User: The target is a transglycosylase SLT domain-containing protein from an Actinomycetota bacterium, possibly just one domain of it: MALGVGWLLTPPRLAEQRVTVTPFSVVVEPVEPIPIVHKDRIILPNNMMCPQWAQIAIDTGWQEEDLAMLDHIIHRESRCYSAVHYSQDPNGGSYGLMQVNAYWCKPSDWYPNGYLQAFGVLDNCEQLFEPRINLLSARLIWLYSLREHDDGWLPWQT

The starting minibinder is: MPSRRERLKRVINRLYDRARRAGDRIKAIAIFFLFFELVGVDPILRRILVSRFPPEQRRRIAEAHRELASAPGASDDPDVRELRRLLAEDDAR

Predicted starting complex, target first:
């Protein structure tokens, strides 16, 4: 229930609007591999609990100013382990470093193949066990939440 | 008075919501990427995400993004006019 914050980002229901909505592109081509980008190494904050993930976070679009909060969340959500699935959460559970909820991989009226799939970040939720995909997905969700609710961290807390 | 950044965010939200309701995915994506620039997101993210679109869609997204932020001429859309005006203002004002 509490992790249902992701529900607030669901596109409008089709039936209510009676709108002929063109779905986000569903031309399914073989998805190119996500480019592996290596940015210059950063100087890590002191006392990180999960420092091993900081550079991948930077490489996937997190900024140095985000690292302290990101570190806290990764430790809280997954204890720094990438292969964590908490099936008790709604929508089939939460996955990986940031415990990204399966809501973001599920079909909806606006995103018939899922929100993360629509941006080509992944093909299925199990890919969220891969740290680069998890952190990239979380960054995209963070940005959506910042736009929708003026708080990028809302899906992971208050 | 709302800051320039707050006014930009508000007009971007209006443009995004209108594009989404109209089913104009290309424009909605372009507006979302413009939002990234407003909030100072590392450009690496946009580069990664853009690479996931077919080349034709990439061109259309880039076109829509330029049109939204373009300086030339007046737009028929009051929100686009306000966006362009705000983008032309100095951050300190």
């Amino acid at each position: 229930m509490a992790l249902g914050v992701g529900w607030l980002l669901t596109p409008p229901r089709l039936a209510e609007q009676r709108v002929t909505v063109t779905p986000f592109s569903v031309v399914v081509e073989p998805v190119e591999p996500i480019p592996i980008v290596h940015k210059d190494r950063i100087i890590l904050p002191n006392n990180m609990m999960c420092p091993q993930w900081a550079q991948i976070a930077i490489d996937t679009g997190w900024q140095e100013e985000d690292l302290a909060m990101l570190d806290h969340i990764i430790h809280r959500e997954s204890r720094c382990y990438s292969a964590v699935h908490y099936s008790q959460d709604p929508n089939g559970g939460s996955y990986g470093l940031m415990q990204v909820n399966a809501y973001w991989c599920k079909p909806s009226d606006w995103y018939p193949n899922g929100y993360l799939q629509a941006f080509g970040v992944l093909d299925n939720c199990e890919q969220l066990f891969e740290p680069r995909i998890n952190l990239l997905s979380a960054r995209l969700i963070w940005l959506y939440s910042l736009r929708e609710h003026d708080d990028g961290w809302l899906p992971w807390q208050t | 008075m709302p800051s320039r950044r707050e006014r930009l965010k508000r007009v971007i939200n209006r443009l995004y919501d209108r594009a989404r309701r109209a089913g104009d995915r290309i424009k909605a994506i372009a507006i979302f990427f413009l939002f990234f620039e407003l909030v100072g997101v590392d450009p690496i993210l946009r580069r990664i995400l853009v690479s996931r679109f077919p080349p034709e869609q990439r061109r259309r997204i880039a076109e829509a993004h330029r049109e939204l932020a373009s300086a030339p001429g007046a737009s028929d859309d009051p929100d686009v006019r306000e966006l362009r005006r705000l983008l032309a203002e100095d951050d300190a004002r």

Where do they meet?

Advisor: The binder's first three helices cover a target surface that includes hydrophobic Phe119, Leu136, Leu140, Leu143 and Leu146, with charged Lys39, Arg147 and Asp150 around them. All structures and outcomes here are computed predictions, with no affinity measured.

User: The first round is Gly40→His. The backbone of this binder loop glycine hydrogen-bonds to target Gln63. What happens?

Advisor: The mutation is expected to reduce affinity sharply, and no reliable binding mode emerges. The loop may need a backbone shape that glycine adopts more easily than other residues.

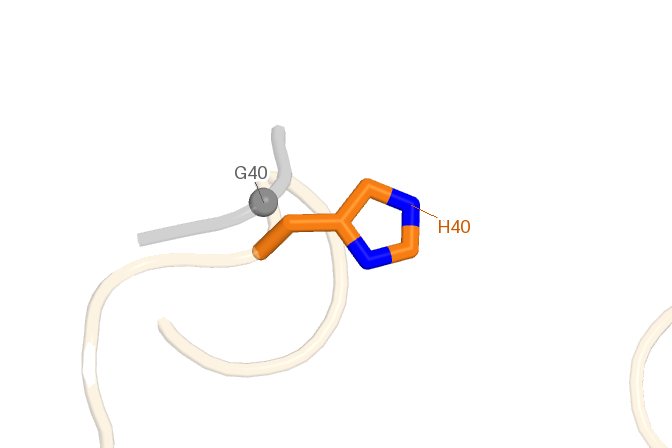
Gly40→His, with no target residue near enough to draw; close-ups show the old side chain in gray, the new in orange and target residues in blue. The close-ups each come from a single predicted structure, whose polar contacts are dashed; the text goes by what most predictions agree on, which may be fewer bonds.

User: In the same loop, Asp42 forms a salt bridge with target Lys39. What about Asp42→Leu?

Advisor: A large drop in affinity is expected, and the binder cannot be placed with confidence. Leucine has no charge to offer the lysine, which probably costs the loop an anchor.

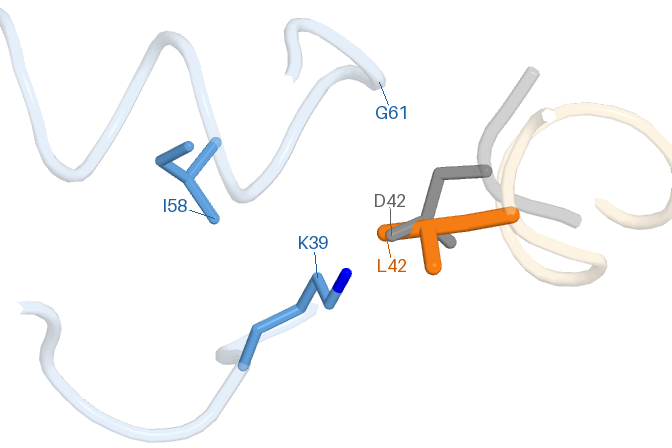
Asp42→Leu, overlaid on the earlier design's pose, with target Lys39, Ile58 and Gly61.

User: Tyr16, in the binder's first helix, lies against target Arg147. How does Tyr16→Trp fare?

Advisor: It is expected to reduce affinity. Tryptophan still rests on Arg147, but neighboring binder Asp17 loses its salt bridge to that arginine. The larger ring may disturb how Arg147 sits.

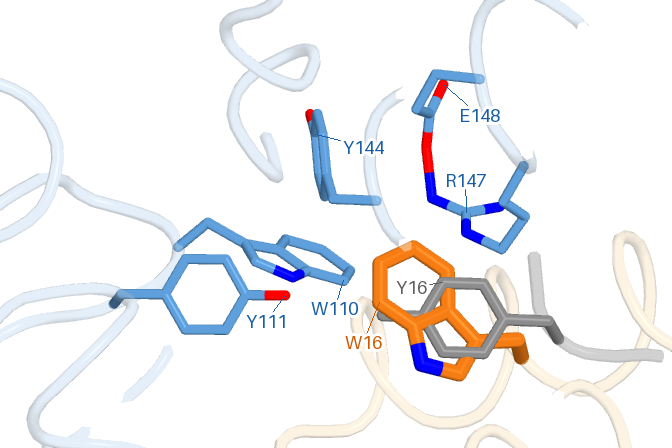
Tyr16→Trp beside target Trp110, Tyr111, Tyr144, Arg147 and Glu148.

User: Next is Phe35→Tyr, in the second helix, where the ring touches target Leu146 and Arg147.

Advisor: Expected affinity falls steeply, with no dependable model of the complex. Tyrosine adds only a hydroxyl, so this spot may lack either room or a partner for a polar group.

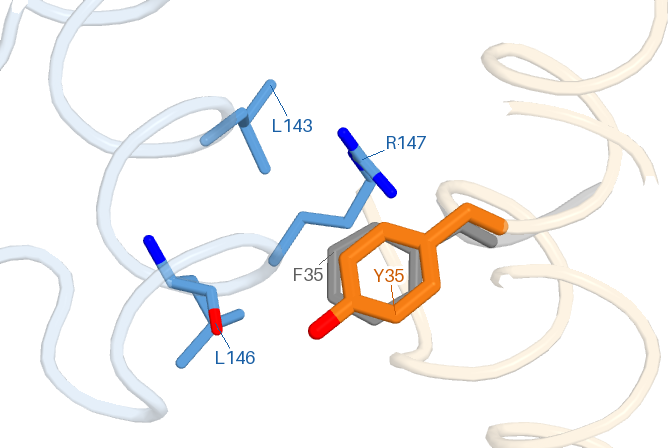
Phe35→Tyr with target Leu143, Leu146 and Arg147.

User: And Lys9→Ala? That first-helix lysine makes a salt bridge with target Asp150.

Advisor: This is expected to reduce affinity greatly, leaving the binder's position uncertain. Alanine is short and neutral, so the likely cause is the missing charge pair.

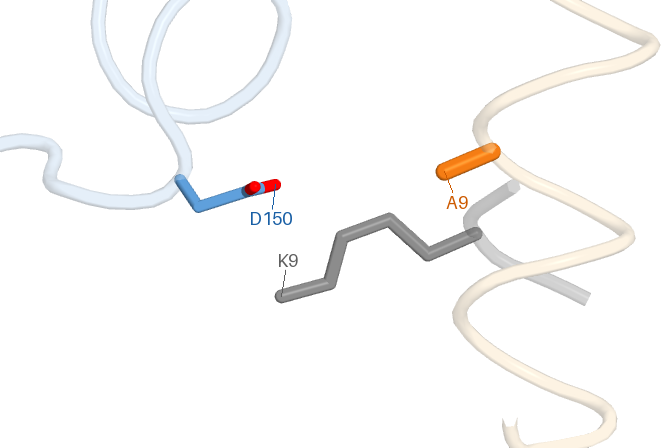
Lys9→Ala near target Asp150.

User: Back at the tyrosine resting on target Arg147, what does Tyr16→Glu do?

Advisor: Affinity is expected to decline. Glutamate forms a salt bridge with Arg147, and binder Leu49 gains contact with target Leu136, but Asp17 again loses its bridge. One charge pair replaces another while the ring's packing disappears. Both mutations suggest that tyrosine fits this spot particularly well.

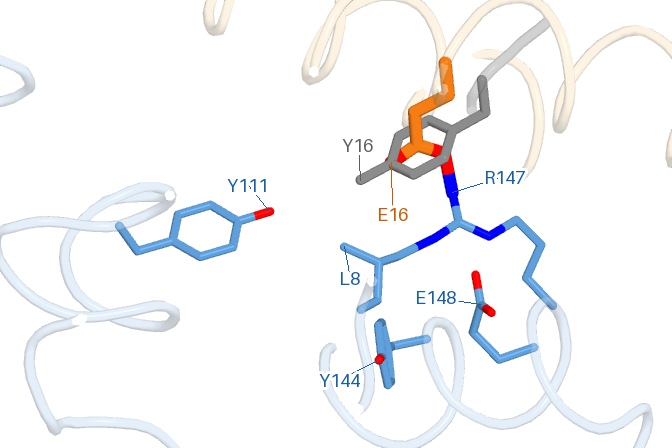
Tyr16→Glu with target Tyr111, Tyr144, Arg147 and Glu148.

User: Now Arg52→Met, in the third helix. The arginine hydrogen-bonds to the target backbone at Glu32, Pro33 and Gly120, and touches Ile34 and Gly120.

Advisor: The mutation is expected to reduce affinity. Methionine contacts target Gly120 and Val121, and the binder shifts. Its side chain cannot donate hydrogen bonds, which probably held this end in place.

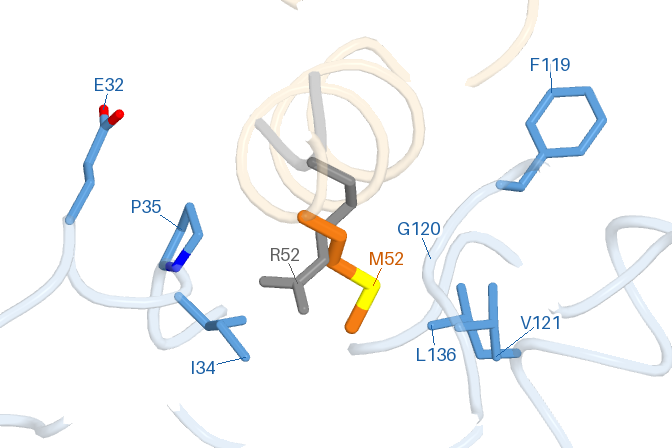
Arg52→Met among target Glu32, Ile34, Pro35, Phe119, Gly120 and Val121.

User: His65, in the fourth helix, has no consistent contact with the target. What comes of His65→Glu?

Advisor: It is expected to enhance affinity, and this design becomes the current lead. Glu65 also stays off the target, but binder Asn13 gains a hydrogen bond to the backbone of target Arg147, and binder Ala28 meets target Trp110. The effect seems indirect, and the contacts do not reveal its cause.

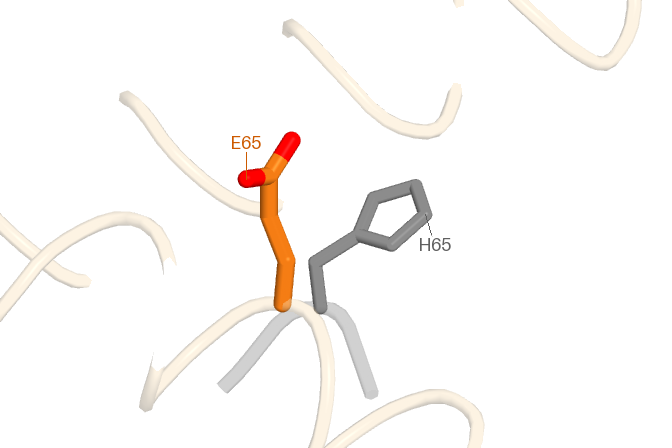
His65→Glu, with no target residue close enough to draw.

User: With Glu65 kept, the next round is Ile44→Phe. This third-helix isoleucine sits against target Val37, Lys39 and Asp59.

Advisor: A large loss of affinity is expected. Phenylalanine keeps Val37 and Lys39 but not Asp59. Farther off, binder Ala28 and Ile29 lose contact with target Trp110 and Phe119, respectively. The bulkier ring may keep the binder from seating properly.

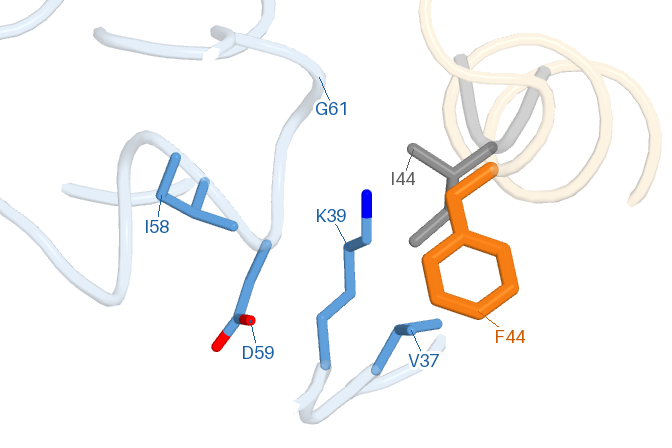
Ile44→Phe with target Val37, Lys39, Ile58, Asp59 and Gly61.

User: What about Arg52→Ile, at the arginine that bonds to the backbone of target Glu32, Pro33 and Gly120?

Advisor: That is expected to reduce affinity severely, and no convincing pose remains. Like methionine, isoleucine cannot supply those hydrogen bonds, and being shorter and branched, it may also pack less well.

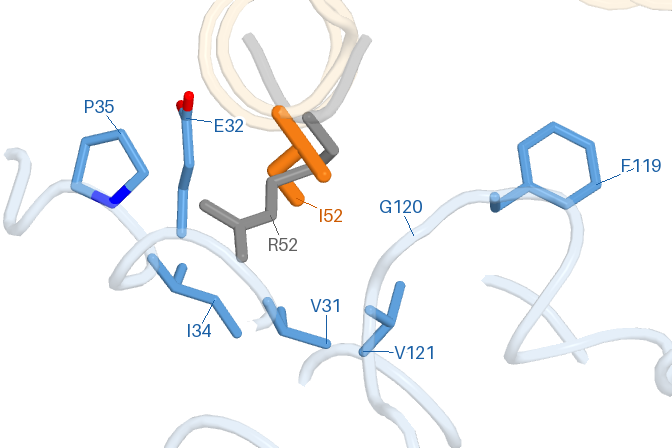
Arg52→Ile with target Glu32, Ile34, Pro35, Phe119 and Gly120.

User: Phe35→Ile replaces the ring that touches target Leu146 and Arg147. How does it compare?

Advisor: Expected affinity is far below that of the current lead, and the complex is too uncertain to read contacts from. Hydrophobicity alone seems insufficient. Together with the tyrosine result, this suggests a preference for a flat, wholly nonpolar ring.

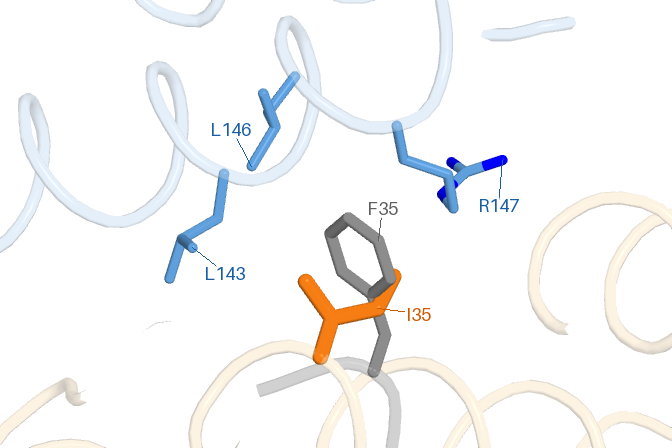
Phe35→Ile beside target Leu143, Leu146 and Arg147.

User: In the current lead, second-helix Arg25 hydrogen-bonds to the backbone of target Trp110 and touches Pro112. What does Arg25→Tyr do?

Advisor: It is expected to reduce affinity. Tyrosine lies against target Phe24 and Val26 instead, and binder Ala28 loses Trp110. The new packing apparently does not make up for the lost hold on the Trp110 loop.

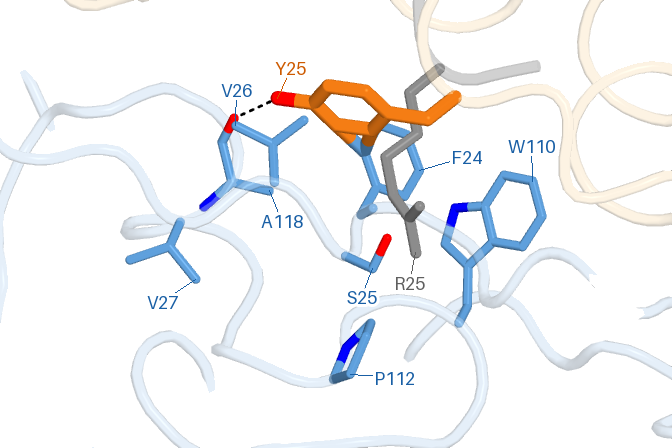
Arg25→Tyr with target Phe24, Val26, Trp110 and Pro112.

User: Then Arg20→Met, in the first helix. This arginine rests on target Trp110, near the similarly charged target Arg147.

Advisor: Enhanced affinity is expected, so Met20 joins Glu65 in the current lead. Methionine contacts both Trp110 and Tyr111 of the target. Binder Lys9, Ile12 and Asp42 gain packing against target Asp150, Arg147 and Gln63, respectively, while binder Ala28 and Ile29 lose Trp110 and Phe119. A neutral, flexible chain probably suits the aromatic rings while removing the repulsion from Arg147.

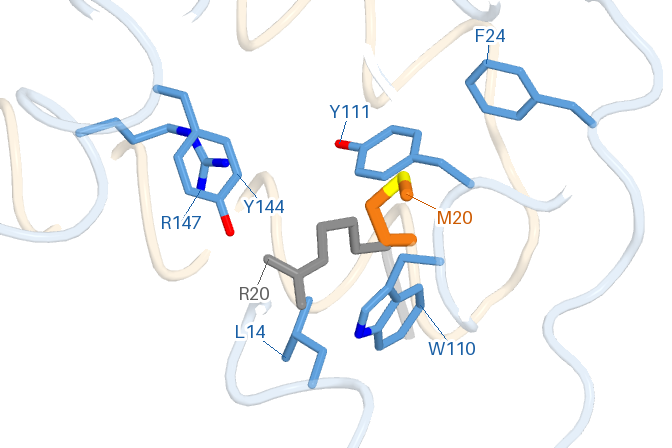
Arg20→Met with target Trp110, Tyr111, Tyr144 and Arg147.

User: Arg46, in the third helix, makes no lasting contact with the target. What about Arg46→Leu?

Advisor: This is expected to reduce affinity substantially, though leucine makes no lasting contact either. Binder Ile29 and Phe36 gain target Phe119 and Leu140, while binder Phe32 and Asp42 lose target Leu143 and Gln63. These swaps do not explain so large a drop; the arginine may support the binder's own fold.

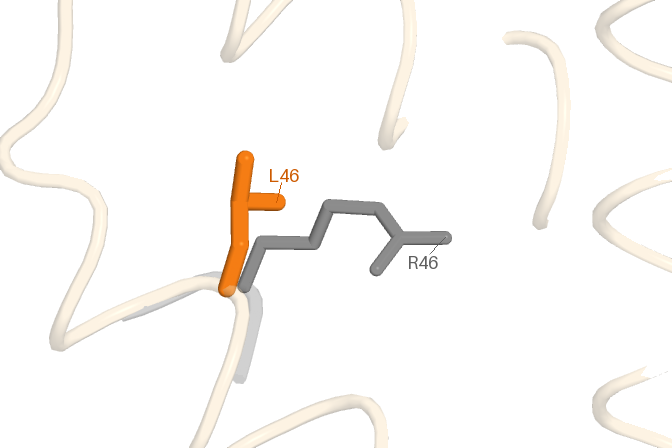
Arg46→Leu, with no target residue within drawing range.

User: In the current lead, Lys9 touches target Leu146 and Asp150 and forms a salt bridge with the latter. How does Lys9→Arg fare?

Advisor: It is expected to enhance affinity and is carried forward. Arginine keeps the salt bridge and packing with Asp150, trades Leu146 for Arg147, and hydrogen-bonds to the Arg147 backbone. Its broad guanidinium group can probably serve both partners, whereas alanine could serve neither.

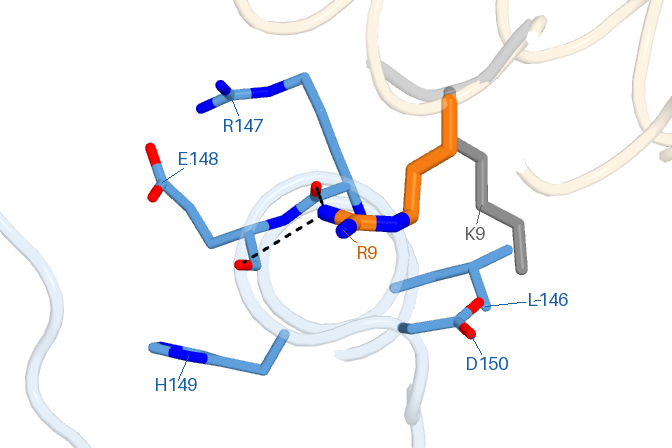
Lys9→Arg with target Leu146, Arg147, Glu148, His149 and Asp150.

User: Which design is best overall?

Advisor: The one combining His65→Glu, Arg20→Met and Lys9→Arg. It has a confidently predicted interface and is expected to have much higher affinity than the start.

Its sequence is: MPSRRERLRRVINRLYDRAMRAGDRIKAIAIFFLFFELVGVDPILRRILVSRFPPEQRRRIAEAERELASAPGASDDPDVRELRRLLAEDDAR

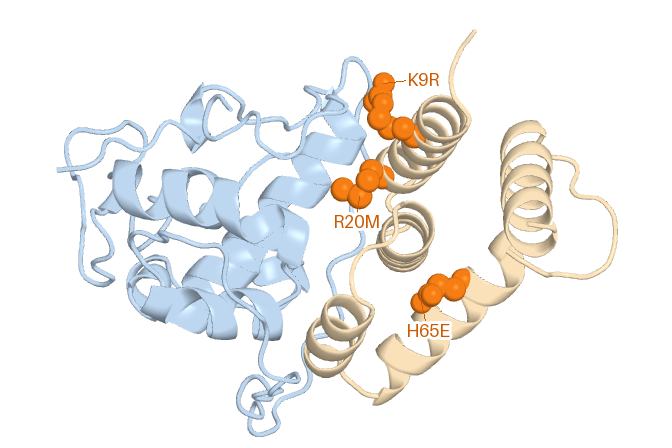
The final complex, with the target in pale blue, the binder in pale orange and side chains that differ from the start as orange spheres.

User: So what does this target want from a binder?

Advisor: The predictions favor a hydrophobic center with well-matched polar anchors. Binder Phe32, Phe35, Phe36, Val39, Val41, Ile48, Leu49 and Phe53 cover target Phe119 and the nearby leucines. Of these, only position 35 is tested, and it prefers phenylalanine to tyrosine or isoleucine.

Around that center, they favor binder Arg9 facing target Asp150, Asp42 facing target Lys39, and Arg25 and Arg52 donating hydrogen bonds to the target backbone. Tyr16 suits target Arg147, and neutral Met20 suits target Trp110 and Tyr111. Gly40 in the loop and compact Ile44 are worth keeping, as are Glu65 and Arg46, although neither of those two steadily touches the target.

They argue against replacing the charged anchors with nonpolar side chains, adding bulk at binder positions 16, 40 or 44, and placing a positive charge at position 20, where it sits close to target Arg147 with no acidic partner.